Mutations in a nanobody designed against a Lactococcus DUF1934 protein

The starting design is a 124-residue nanobody (VHH) that sits against the β-strands and adjoining loops of its target, a DUF1934 domain-containing protein from Lactococcus. All structures and outcomes here are computed predictions, not measurements, and real binding may differ.

Target sequence: MIIRNRIIIDGQEEFIRETFDGEVKKLGSKIALYYKNAEEEKVLIKFDEKELSMTRYAEKPVVMRFHKEMSTHTIYEGLGRLEIVTDGFHMDEGLNHVKLKYRLSQNDIPIGEYRMRIDWKRS

Starting design: QVKLEESGGGSVQTGGSLRLTCAASGRTSSILNTGWFRQAPGKEREFVSGIFFFLSTSGYADSVKGRFTISRDNAKNTVDLQMNSLKPEDTAIYYCAADERPRGISRSSNYDYWGQGTQVTVSS

Residues are numbered sequentially along each chain, not by an antibody scheme. CDR2 supplies much of the interface: binder F52, F54 and L55 meet a largely hydrophobic surface that includes target I7, M64, Y76, L82 and Y114, while the backbone of binder S58 hydrogen-bonds to target E18. In CDR3, I105 and S106 hydrogen-bond to target E14. CDR1 residue L32 rests on target Y76 and L79, and framework R72 forms a salt bridge with target E39.

1. The first candidate carries G59E, at a CDR2 glycine that only grazes target I16. Predicted binding is much weaker than for the starting design. The complex cannot be modelled reliably, so there are no new contacts to interpret. Added bulk and a negative charge may both be unwelcome beside a target strand that bears E14 and E18.

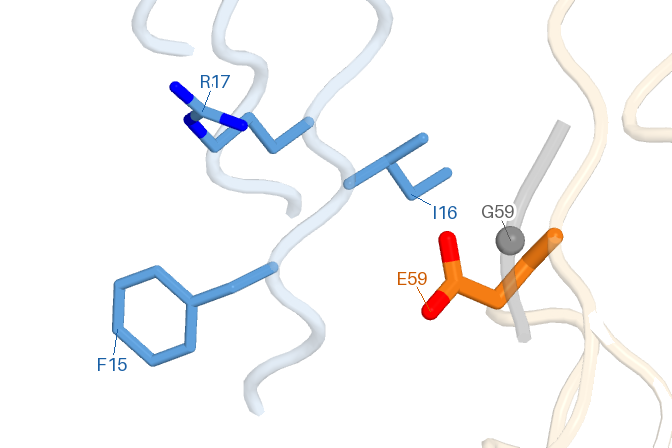
G59E beside target F15, I16 and R17, with the old side chain in gray, the new one in orange and target residues in blue. Throughout, dashed lines are the polar contacts of just the one model drawn; the discussion ignores those that don't recur across predictions.

2. F54L changes a CDR2 residue whose ring lies against target M64, T74, Y76, L82 and L104, and whose backbone hydrogen-bonds to target R56 and Y76. Predicted affinity increases, making this the best design so far. Leucine retains only the packing with target Y76, L82 and L104. Elsewhere, binder N110 gains a hydrogen bond to target Q12, and binder P102 leaves target L79. Since position 54 loses contacts, the benefit may come from an easier fit of the smaller hydrophobic side chain.

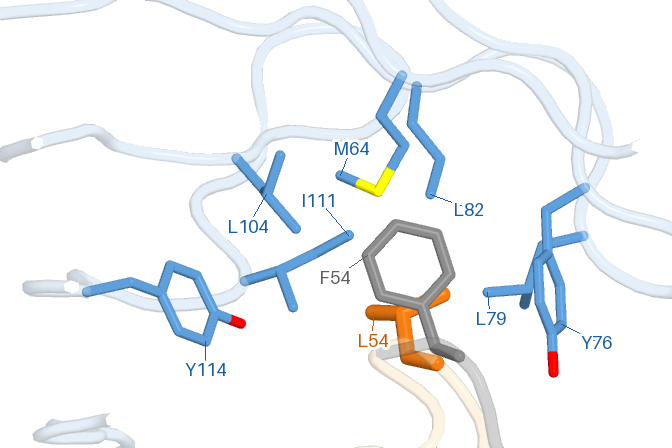
F54L among target M64, Y76, L79, L82 and L104.

3. R107Q replaces a CDR3 arginine that rests against target Q12. Predicted binding is about the same as for the best design so far, and arginine stays. The glutamine hydrogen-bonds to target Q12, and binder I105 gains contact with target I16, while binder L55 loses target I7. These shifts may offset one another, and the positive charge appears dispensable.

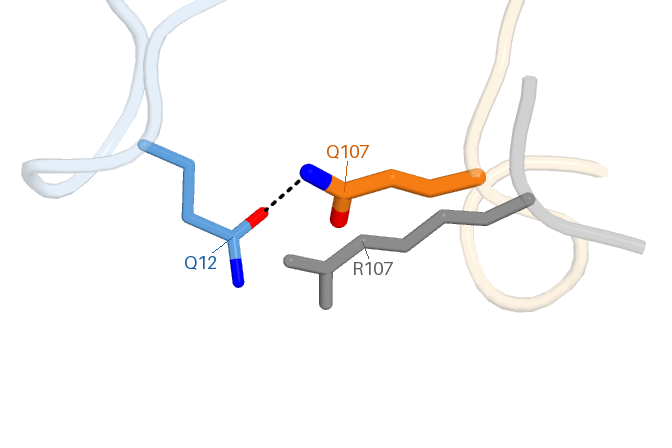
R107Q next to target Q12.

4. In CDR2, T57E alters a threonine in contact with target I16. Predicted affinity decreases sharply, and the mutation is dropped. The glutamate hydrogen-bonds to target N5 and Y35, and CDR3 gains polar contacts, including a salt bridge from R107 to target E14. However, binder L55 parts from target Y114, and binder N110 loses its bond to target Q12. The new bonds probably cannot repay these losses and the cost of partly burying a charge.

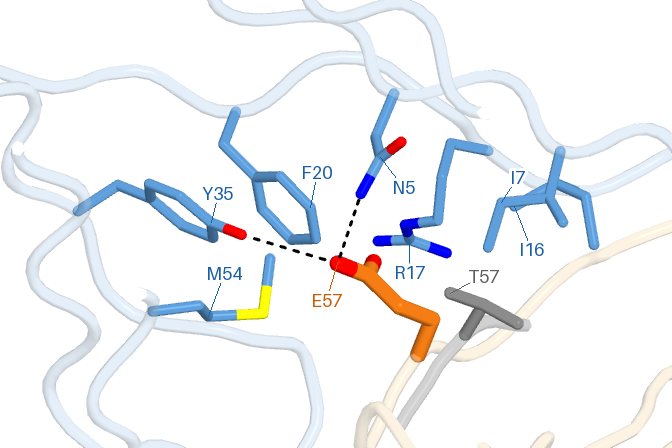
T57E with target N5, I7, I16 and Y35.

5. G104K puts lysine at a CDR3 glycine that lightly touches target E14. Predicted affinity is essentially unchanged, so the glycine remains. Both the lysine and binder I105 now lie against target E14, but no salt bridge appears. Placing opposite charges near each other seems to be insufficient here.

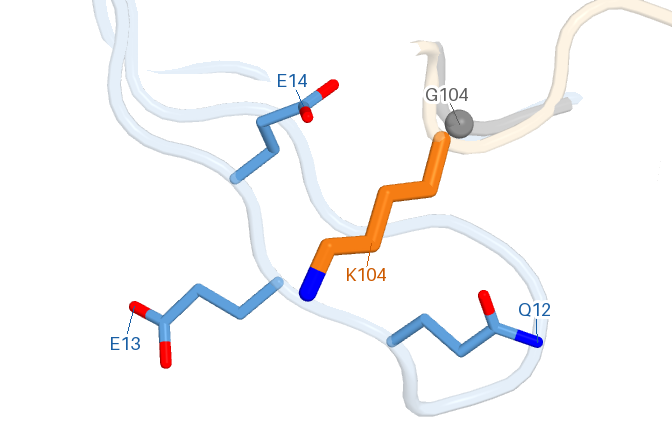
G104K alongside target Q12, E13 and E14.

6. G104D places aspartate at the same glycine next to target E14. This candidate has much weaker predicted binding and is set aside. Its position on the target is too uncertain to assign contacts. Repulsion is a plausible cause, since target D10, E13 and E14 make this region acidic and the longer, positive lysine is tolerated.

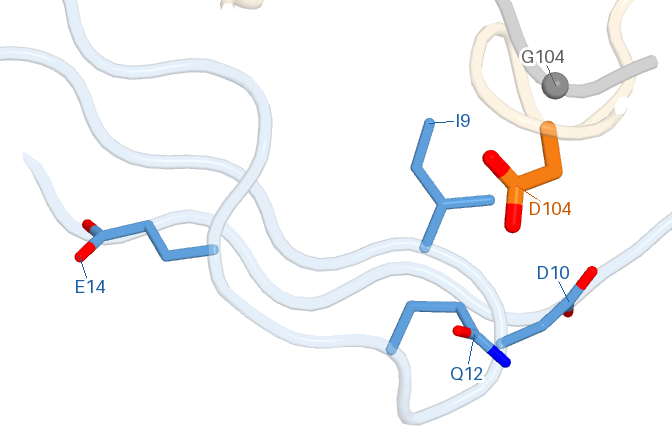
G104D near target I9, D10, Q12 and E14.

7. S56G removes a CDR2 side chain at a position that hydrogen-bonds to target N37 and E39 and leans on target R56. Predicted binding is stronger, and the mutation joins F54L in the best design so far. Glycine hardly contacts those residues, but the backbone of binder F53 gains a hydrogen bond to target R56. The bond to target Q12 also passes from binder N110 to R107. Extra room or backbone freedom may let CDR2 settle in a way that outweighs the serine's lost bonds.

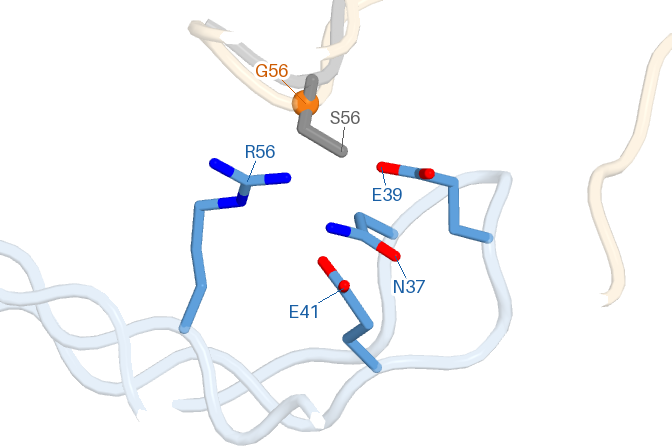
S56G with target N37, E39, E41 and R56.

8. G104V introduces valine at the CDR3 glycine, which now brushes target I9 and E14. Predicted affinity increases, and the mutation is carried forward. Valine fits against target Q12 and E14, and the hydrogen bond to target Q12 returns from binder R107 to N110. A compact, uncharged side chain may cover the aliphatic parts of these target residues and stiffen the loop, without lysine's flexibility or aspartate's repulsion.

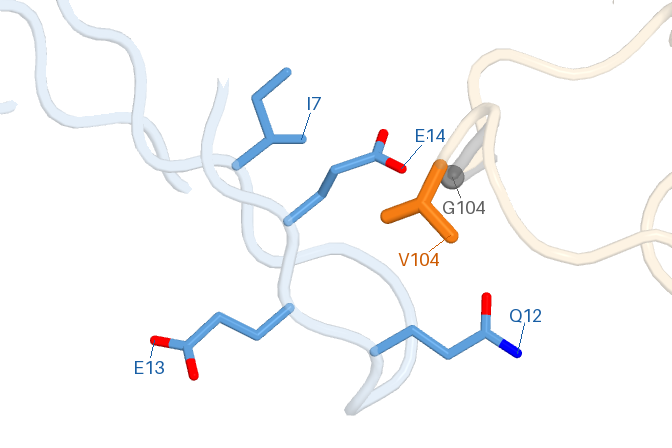
G104V beside target I7, Q12, E13 and E14.

9. L55H changes the CDR2 leucine nestled among target I7, M64 and Y114. The result is weaker predicted binding, so leucine is retained. Histidine keeps the contact with target M64 and hydrogen-bonds to target Y102, but no longer meets target I7 or Y114. A polar bond seems a poor exchange for hydrophobic packing at this site.

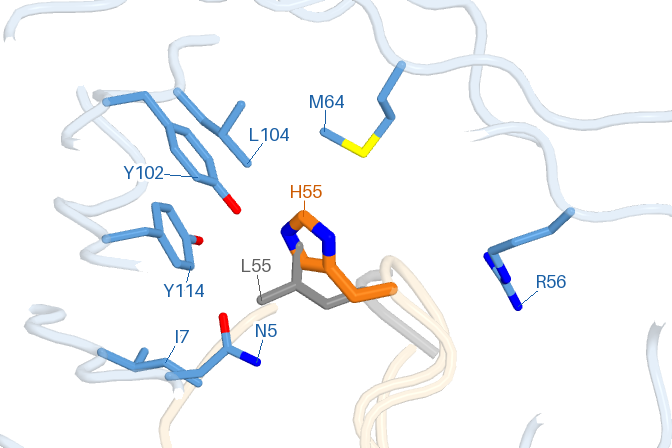
L55H among target I7, M64, Y102 and Y114.

10. G59Y adds an aromatic ring at the CDR2 glycine that skims target I16. Predicted affinity decreases, and the candidate is not kept. Tyrosine lies across target E14 and I16, and binder L54 gains contact with target L104, while binder L55 loses target I7. The ring may make its own contacts at the price of nudging the rest of CDR2 out of place.

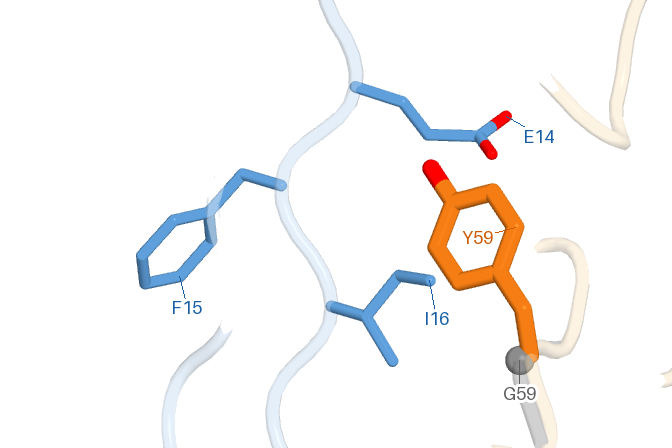
G59Y next to target E14, F15 and I16.

11. F52M+D99T+S109E combines a CDR2 mutation with two in CDR3. Binder F52 contacts target I7 and I9, whereas binder D99 and S109 have no consistent target partner. Predicted binding is stronger, and all three enter the best design so far. Methionine keeps target I7, threonine makes no steady contact, and glutamate just reaches target Q12. Binder L55 and T57 lose their packing with target I7 and I16, respectively. The contacts do not explain the gain, and no single mutation can be credited.

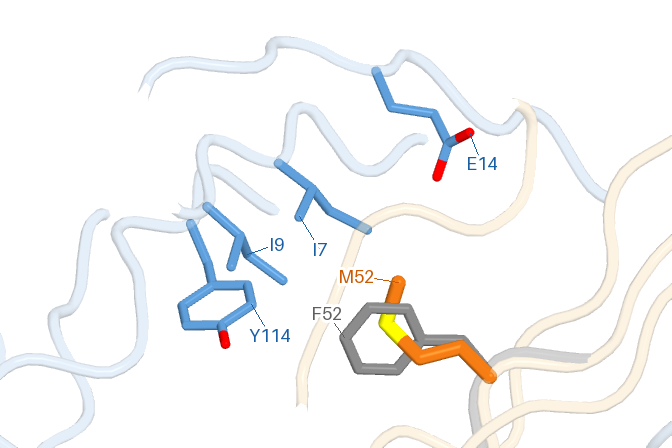
F52M with target I7, I9, E14 and Y114.

12. I105W enlarges a CDR3 residue that sits on target I16 and hydrogen-bonds through its backbone to target E14. A large decrease in predicted affinity follows, and isoleucine stays. Tryptophan still touches target I16, and binder S29 gains contact with target E77, but the backbone bond is gone. The bulky ring probably holds CDR3 away from the target strand.

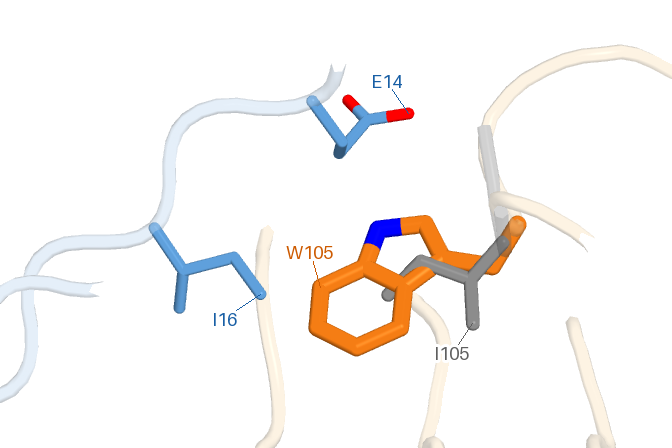
I105W beside target E14 and I16.

13. G59V places a branched side chain at the CDR2 glycine, which has only marginal contact with target I16. Binding is predicted to be weaker, so glycine is kept. Valine and binder T57 both come to rest on target I16, and these added contacts do not account for the decrease. With glutamate, tyrosine and valine all unfavorable, the position may need glycine's small size or backbone flexibility.

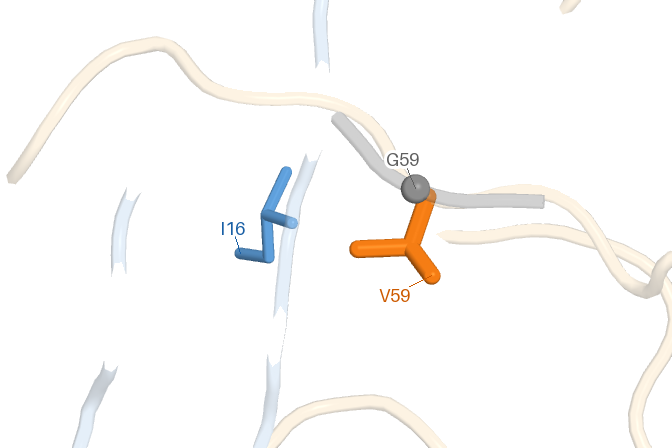
G59V next to target I16.

14. R107L swaps the CDR3 arginine lying against target Q12 for leucine. Predicted affinity holds about level, leaving the best design so far unchanged. Leucine makes the same contact, and binder L55 regains target I7. Together with the glutamine result, this suggests that the position accepts charged, polar and hydrophobic side chains alike.

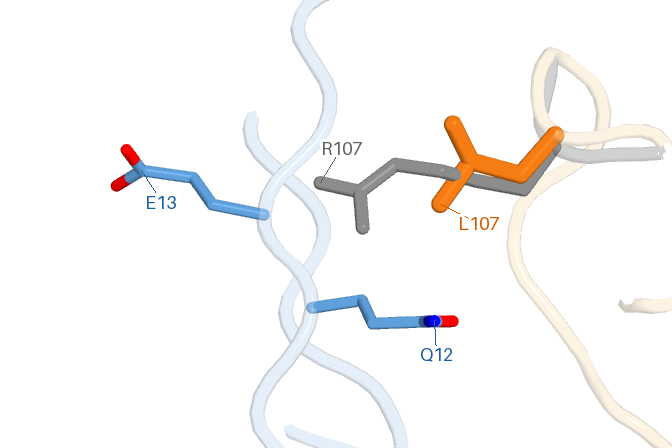
R107L with target Q12 and E13.

15. S29D adds a negative charge in CDR1, where serine makes glancing contact with target loop residues E77 and G78. There is no appreciable change in predicted binding, and serine remains. Aspartate touches the same residues just as lightly. The position is probably exposed enough for water to screen its charge from target E77.

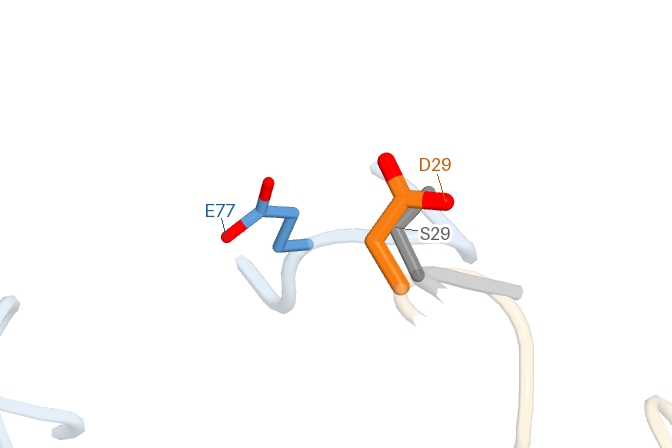
S29D near target E77.

16. S58K+I105F+S106N alters both CDR2 and CDR3. Binder S58 makes a backbone hydrogen bond to target E18, and binder I105 and S106 do so to target E14. The isoleucine also covers target I16, and the S106 hydroxyl bonds to target E14. Predicted binding is far weaker, and none of the mutations is kept. Lysine contacts target A38 and loses the bond to target E18. Phenylalanine keeps its backbone bond and lies on target E14 and I16, but asparagine touches target E14 without bonding. CDR2 gains contacts with target I7, I16 and E18, yet binder L54 loses target L82 and binder L55 loses target M64. The lost bonds and shifted packing are likely causes, though the mutations' separate effects are unresolved.

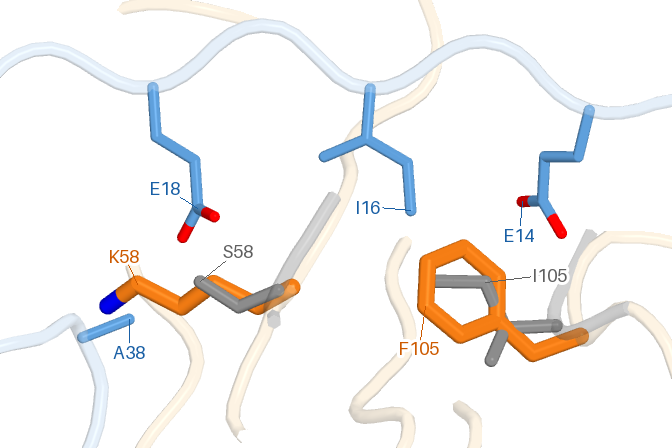
S58K+I105F with target E14, I16, E18 and A38.

17. L55N+I105S+S106G changes the CDR2 leucine that contacts target M64 and Y114, along with the CDR3 pair that holds target E14 and I16. Predicted affinity decreases greatly, and the candidate is discarded. No dependable arrangement of the complex emerges. Removing hydrophobic side chains and a bonding hydroxyl may loosen both loops at once, but the effect cannot be assigned to one mutation.

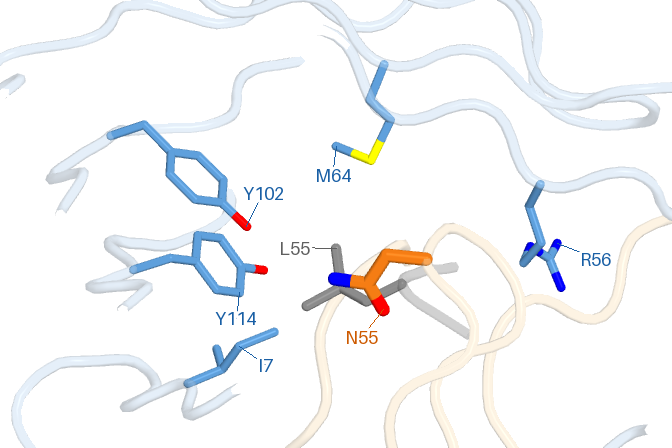
L55N among target I7, R56, M64, Y102 and Y114.

18. S58A removes the hydroxyl from the CDR2 serine whose backbone hydrogen-bonds to target E18. Predicted binding stays about the same, and serine is retained. Alanine preserves the bond, which suggests that this position contributes mainly through its backbone.

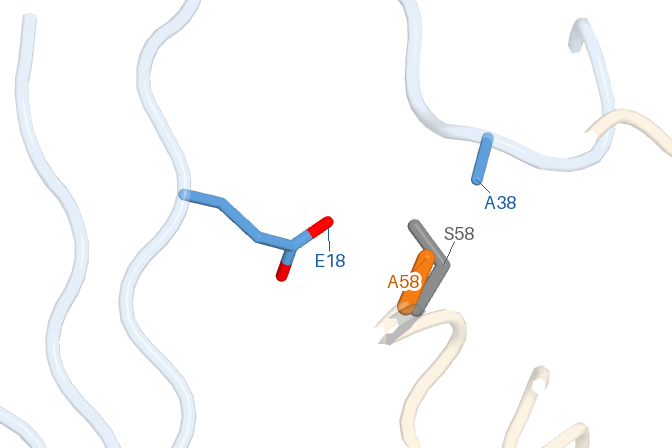
S58A beside target E18 and A38.

The best design overall comes from candidate 11 and carries F52M+F54L+S56G+D99T+G104V+S109E. Its predicted binding is much stronger than that of the starting design, and its interface is modelled with confidence.

Final design: QVKLEESGGGSVQTGGSLRLTCAASGRTSSILNTGWFRQAPGKEREFVSGIMFLLGTSGYADSVKGRFTISRDNAKNTVDLQMNSLKPEDTAIYYCAATERPRVISRSENYDYWGQGTQVTVSS

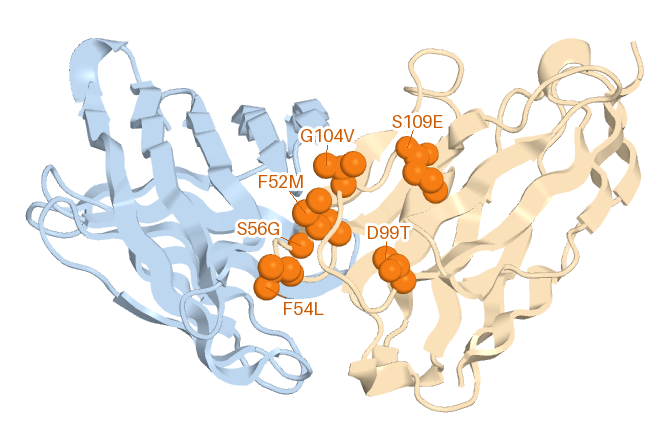
The final complex, with the target in pale blue, the binder in pale orange and side chains that differ from the start as orange spheres.

Against this target, the predictions favor medium-sized hydrophobic side chains in CDR2: binder L54 on target Y76, L79 and L82, and binder L55 on target M64 and Y114. Binder M52 covers target I7, although its benefit is not separated from those of T99 and E109. Glycine is preferred at binder positions 56 and 59, and valine at 104, against target Q12 and E14. Backbone hydrogen bonds appear to hold the loops in place, linking binder F53 and L54 to target R56, binder S58 to target E18, and binder I105 and S106 to target E14. The contacts of binder L32 and R72 persist but are untested.

The predictions disfavor acidic residues at binder positions 57, 59 and 104, near the target's acidic strand, as well as a polar residue at 55, added bulk at 59 and tryptophan at 105. Binder positions 29 and 107 tolerate the substitutions tried, and 58 accepts alanine. New contacts alone do not ensure higher predicted affinity, and the favored side chains are those that fit while leaving the central hydrophobic packing and the backbone bonds to target E14 and E18 in place.